Side-chain replacements in a nanobody against a halobacterial universal stress protein

The target was a universal stress protein from Halobacteria: MERALIVVDDGDSEIALLREAGELAAGVDAELILLALLSTEDVESDLETLEAIADIEHTEYSEDTVRKSAARAADSLAEDVFDDLEVSHTSVVTVSDDDRSEAILETATEYDCDHVFISGRKRSPTGKVVFGDTTQDVLLNFDGRVTVELT

The starting nanobody, numbered sequentially along its chain, was: EVQLQASGGGLVQAGGSLRLSCAASGRALSDADSAWFRQAPGKEREFVTAIMKTFGWTSYTDSVKGRFTISRDNAKNTVYLEMNSLKPEDTAVYYCATLERRRSRRGSGSKLKTYWGQGTQVTVSS

Modelled complex:
């Protein structure tokens, strides 16, 4: 593991996996790419709230404001989770309504990641273990190693 | 309907600290953006800070940066405002608010609705 990708997309939902990725990366001196996935609805929602505040404060906000804030929040989360670890990390923000697996795979290729950390759900409607759509797509299409936390 | 109850105000000396709480009912705060506003005597209500539902990122008015910290506890459905290094200029009634997108009945869009809590008085003496 030289460079690994992990998704951070809603504040605190994958803290245990983020901590595990940080511990493994620190142990082998690997770099982490923190992928923040935003939908266009997320961006529109944040801009609406910022514009309501701007109407009161006469401040301008843009999509770039949301992107920078999301990156800063991801960095802050990582610094909190990794507070006792020496981990090199970089935050990447993507705004997309496409499948999450497509964004993950494209980012992993762009940053030359050899490892992906992903959270997934077990489904057993017929007594067989079935991964969720995002997890399955990453497992089938990523050319490297994948660590899956099942819940 | 959202109900917001702000508490934790009081009298404090300059340089002191207070922690305000805003407990919500009727809606989960994880589904809304949250903010604190304040109104000093004879002035219009002004923005203090906000915490967004998206990644919990925060925005602060310049006069409180580095002194005030907003946080959210989704399990307790409560938003907090930690106020440190308080100044007499911080004397005001503090209001919490939530901003929620509501589905429009006439169209496919959504509309922003602001819900206000009752104020809590903060008084900072010199």

All structures and outcomes here were computed rather than measured, so every effect on binding is a prediction.

With lysine in place of the binder's Asp33, in CDR1, predicted binding fell. The aspartate had hydrogen-bonded to the target's Thr49, though it lay near the like-charged Asp46. Lysine removed that charge conflict, yet the candidate could not be placed reliably. A short side chain that fits against Thr49 may have mattered more than charge.

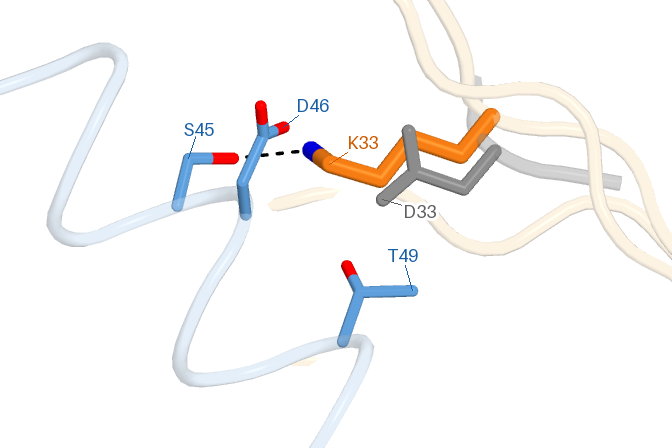
Lysine in place of Asp33 near the target's Ser45, Asp46 and Thr49, with the old side chain gray, the new one orange and the target's residues blue. Here and below, any dashes link polar atoms that lie close in one sampled model; the text goes by what most predictions agree on, which may be fewer bonds.

With asparagine in place of Leu112, in CDR3, the modelled complex formed less readily. Leucine had rested against the target's Thr49, and the candidate had no dependable bound position. A polar amide was probably a poor substitute for that nonpolar contact.

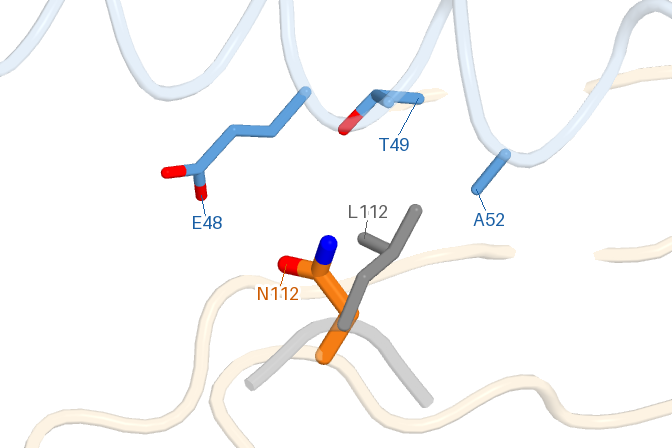
Asparagine in place of Leu112, with the target's Glu48, Thr49 and Ala52.

In the candidate with tyrosine in place of Lys53 and aspartate in place of Thr54, both in CDR2, the predicted hold was far weaker. Lysine had only grazed the target's Ser45, while threonine had hydrogen-bonded to its Asp46. The new placement was uncertain. Removing a positive charge and adding a negative one plausibly suited this acidic surface badly, but neither replacement could be blamed alone.

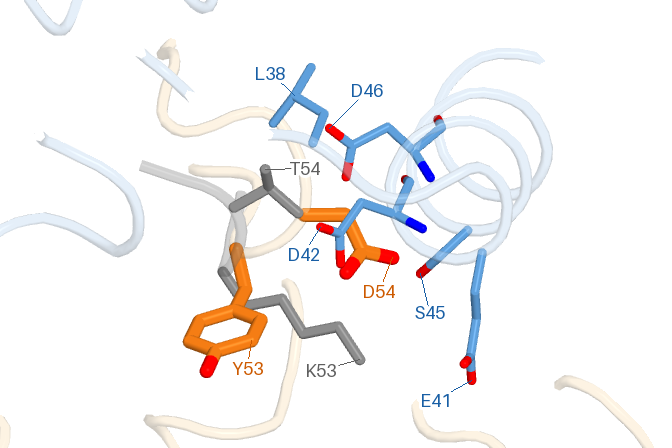
Tyrosine in place of Lys53 and aspartate in place of Thr54, laid onto the earlier design's pose, with the target's Leu38, Glu41, Asp42, Ser45 and Asp46.

With glycine in place of Arg101, in CDR3, computed binding came out weaker than for the running best, still the starting design. Arginine had lain along a target helix, hydrogen-bonding to Ser45 and Thr49 and forming a salt bridge with Glu48. Glycine has no side chain to cover that surface, which may be why no clear binding mode emerged.

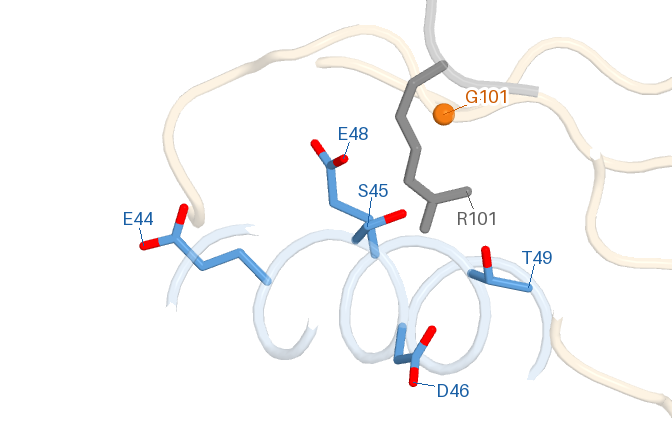
Glycine in place of Arg101, with the target's Glu44, Ser45, Asp46, Glu48 and Thr49.

When tyrosines were introduced in place of both Ser110 and Leu112, in CDR3, predicted binding weakened sharply. Serine had just brushed the target's Glu48, and leucine had leaned on its Thr49. The candidate's position was unresolved. The bulky rings may have crowded the helix, though their separate effects were unknown.

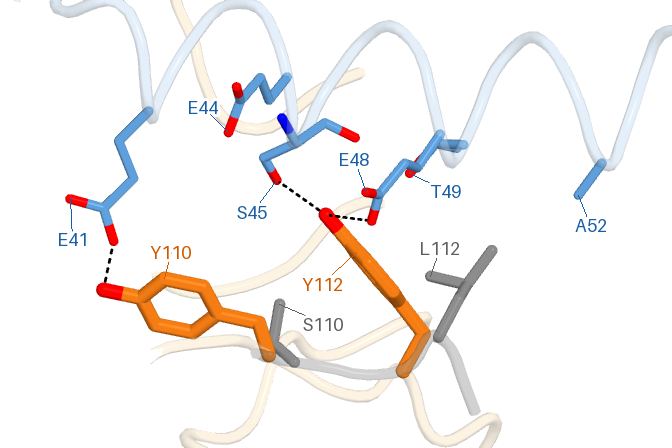
Tyrosines in place of Ser110 and Leu112, with the target's Glu41, Glu44, Ser45, Glu48, Thr49 and Ala52.

Engineered into the running best, asparagine in place of Phe55, in CDR2, greatly loosened modelled binding. The ring had nestled among the target's Val8, Asp9, Ala36, Leu38 and Ala70, where a loop, a strand and a helix meet. Asparagine gave no trustworthy arrangement, probably because this largely nonpolar pocket offered little in return for stripping water from an amide.

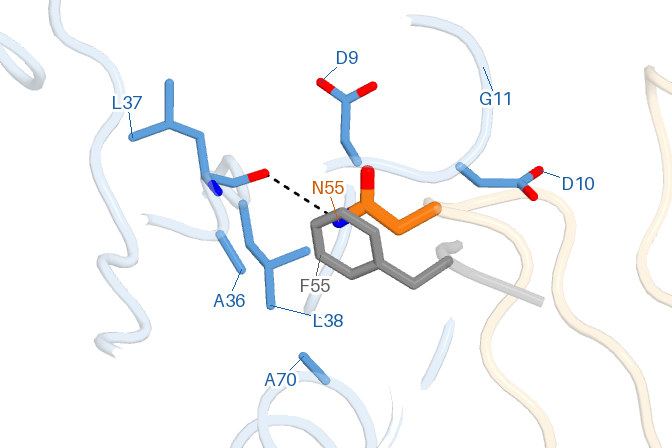
Asparagine in place of Phe55, with the target's Asp9, Asp10, Ala36, Leu37, Leu38 and Ala70.

With leucine in place of Met52, in CDR2, predicted binding dropped. Methionine had lain against the target's Thr49 and Leu50, and the candidate could not be positioned with confidence. Both residues are hydrophobic, so the flexible, unbranched methionine presumably fitted the helix better.

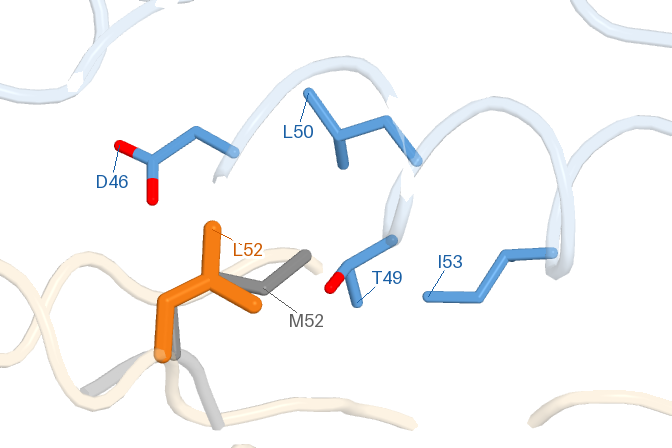
Leucine in place of Met52, with the target's Asp46, Thr49, Leu50 and Ile53.

With arginine in place of Lys53, the modelled complex formed more readily, and this candidate became the running best. Lysine had skimmed the target's Ser45, whereas arginine also came lightly against Asp10 and Asp46. Its broad, positively charged tip may have suited these acidic neighbours, although such faint contacts did not fully explain the gain.

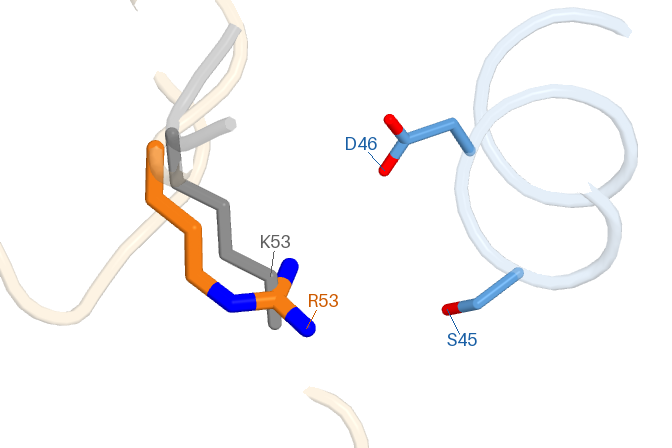
Arginine in place of Lys53, with the target's Ser45 and Asp46.

In the candidate with leucine in place of Arg101, the predicted hold was much weaker. Arginine had engaged the target's Ser45, Glu48 and Thr49, while leucine left the binder's position in doubt. The shorter, branched side chain may have been unable to lie along the helix in the same way.

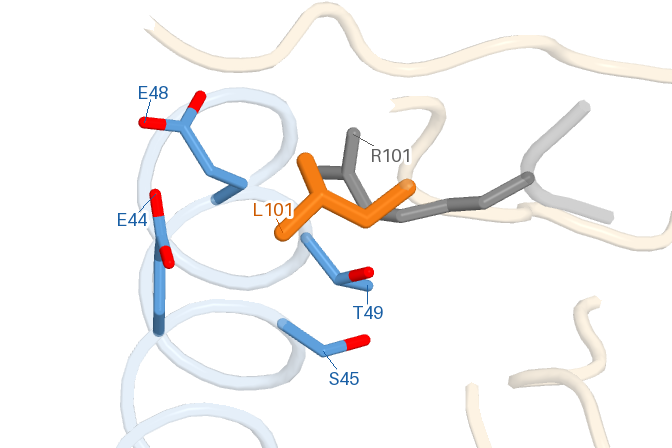
Leucine in place of Arg101, with the target's Glu44, Ser45, Glu48 and Thr49.

With valine in place of Arg101, computed binding came out weaker than for the running best. Valine touched the target's Thr49 but made none of arginine's hydrogen bonds and did not reach Ser45 or Glu48. This again suggested a need for reach, though the contacts did not explain why leucine had fared worse still.

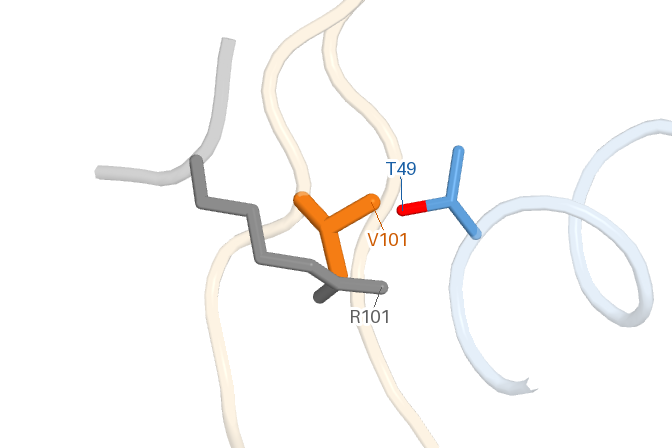
Valine in place of Arg101, with the old binder laid onto the new pose and the target's Thr49 drawn.

When tyrosine was introduced in place of Phe55, predicted binding weakened. The ring stayed against the target's Val8, Ala36 and Leu38, lost Asp9, and gained Leu37, including a hydrogen bond to its backbone. That bond perhaps did not repay the cost of accommodating a hydroxyl in the pocket.

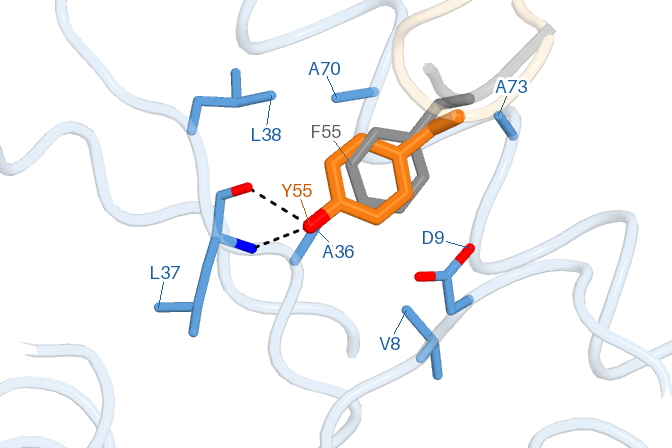
Tyrosine in place of Phe55, with the target's Val8, Asp9, Ala36, Leu37, Leu38, Ala70 and Ala73.

Engineered into the running best, leucine in place of Phe55 tightened modelled binding and was carried forward. Leucine kept the target's Val8 and Asp9, gave up Ala36 and Leu38, and met Ala70. Elsewhere, the binder's Thr54 settled against the target's Leu38, and the binder's Arg72 formed a salt bridge with the target's Asp10. A smaller nonpolar residue may have let the loop seat more snugly.

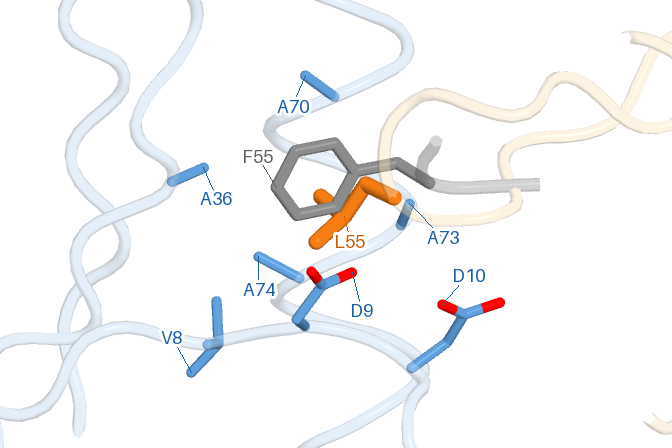
Leucine in place of Phe55, with the target's Val8, Asp9, Asp10, Ala36, Ala70, Ala73 and Ala74.

With serine in place of Gly56, in CDR2, and lysine in place of Ser110, predicted binding rose, and both replacements joined the running best. Serine hydrogen-bonded to the target's Asp10, which glycine had only grazed. Lysine formed a salt bridge with the target's Glu41, where Ser110 had lacked a steady partner. The binder's Leu99 also gained contact with the target's Thr49 and Ile53, while framework residues Phe37, Phe47 and Thr61 lost contacts with the target's Ile56 and Glu57. Either replacement, or both, could have produced the gain.

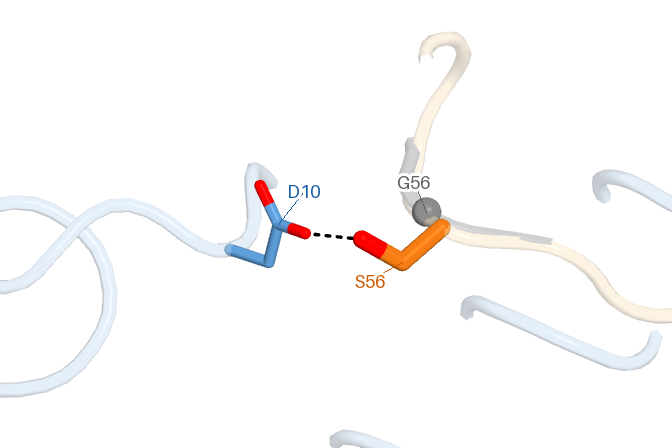
Serine in place of Gly56, with the target's Asp10.

With glutamate in place of Asp33, the modelled complex formed far less readily. Glutamate still touched the target's Thr49 and remained near its Asp46, but the hydrogen bond to Thr49 was gone. The binder's Arg101 gained a hydrogen bond to that threonine, while Leu99 lost contact with it and Arg53 lost a salt bridge it had by then formed with the target's Asp42. As with lysine, the extra length probably disturbed a close fit.

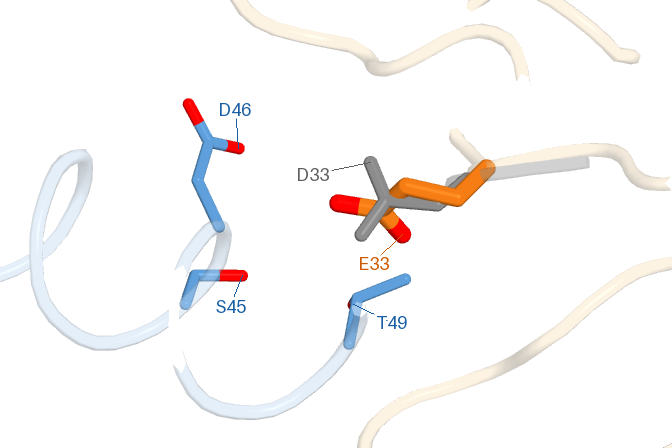
Glutamate in place of Asp33, with the target's Ser45, Asp46 and Thr49.

In the candidate with phenylalanine in place of Arg101, the predicted hold was about unchanged, so arginine stayed. The ring gave up the salt bridge to the target's Glu48 but spread across Glu41, Glu44, Ser45 and Glu48, while the binder's Leu99 lost the target's Thr49 and Ile53. Broad coverage of the helix apparently could substitute for charge here.

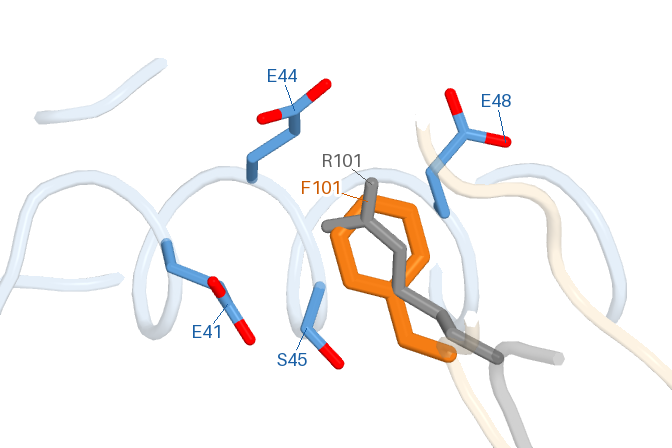
Phenylalanine in place of Arg101, with the target's Glu41, Glu44, Ser45 and Glu48.

With isoleucine in place of Leu55, computed binding came out far weaker than for the running best. Leucine had touched the target's Asp9 and Ala70, whereas isoleucine kept only Ala70. The two are isomers, so isoleucine's branch nearer the backbone probably spoiled the fit.

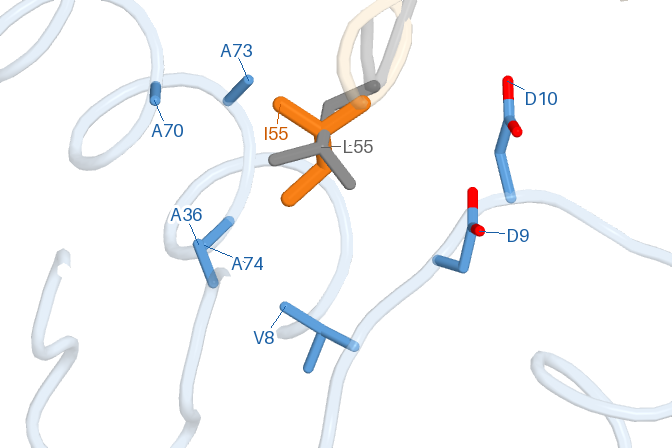
Isoleucine in place of Leu55, with the target's Val8, Asp9, Asp10, Ala36, Ala70, Ala73 and Ala74.

The best design overall carried arginine in place of Lys53, leucine in place of Phe55, serine in place of Gly56 and lysine in place of Ser110. It was predicted to bind far better than the starting nanobody, with a confidently modelled interface.

Its sequence was: EVQLQASGGGLVQAGGSLRLSCAASGRALSDADSAWFRQAPGKEREFVTAIMRTLSWTSYTDSVKGRFTISRDNAKNTVYLEMNSLKPEDTAVYYCATLERRRSRRGSGKKLKTYWGQGTQVTVSS

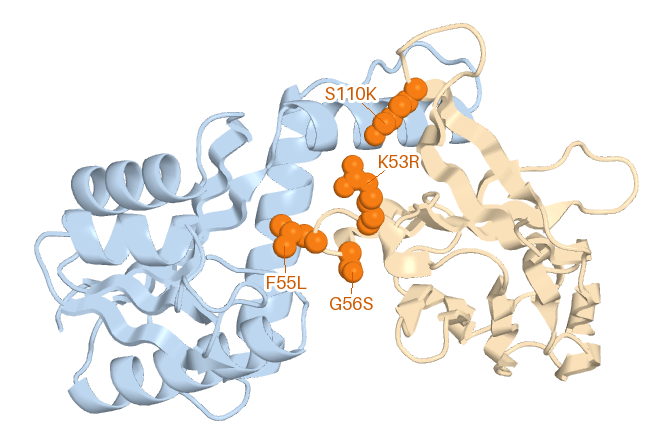
The whole final complex, with the target pale blue, the binder pale orange and the side chains that differ from the start as orange spheres.

The predictions favored a binder that fitted closely along the target's helix from Glu41 to Ile53 and filled the neighbouring pocket. The binder's Met52, Leu99 and Leu112, with framework Phe37 and Phe47, supplied nonpolar contact across the target's Glu48, Thr49 and Ile53. Its Trp57 lay against the target's Leu50 and Ser69 and, like Thr54, hydrogen-bonded to Asp46. Binder position 33 did best with the short aspartate, position 55 with leucine, and position 101 with a large side chain that had reach, either arginine or phenylalanine.

On the acidic surface, the favored design offered positive charges and a hydrogen-bond donor: Arg53 for the target's Asp42, Lys110 for its Glu41 and Ser56 for its Asp10, the last two tested only together. The predictions argued against longer residues at binder position 33, leucine at 52, polar groups or isoleucine at 55, small or branched aliphatic residues at 101, and asparagine at 112. They also disfavored tyrosine at 53 combined with aspartate at 54, and paired tyrosines at 110 and 112.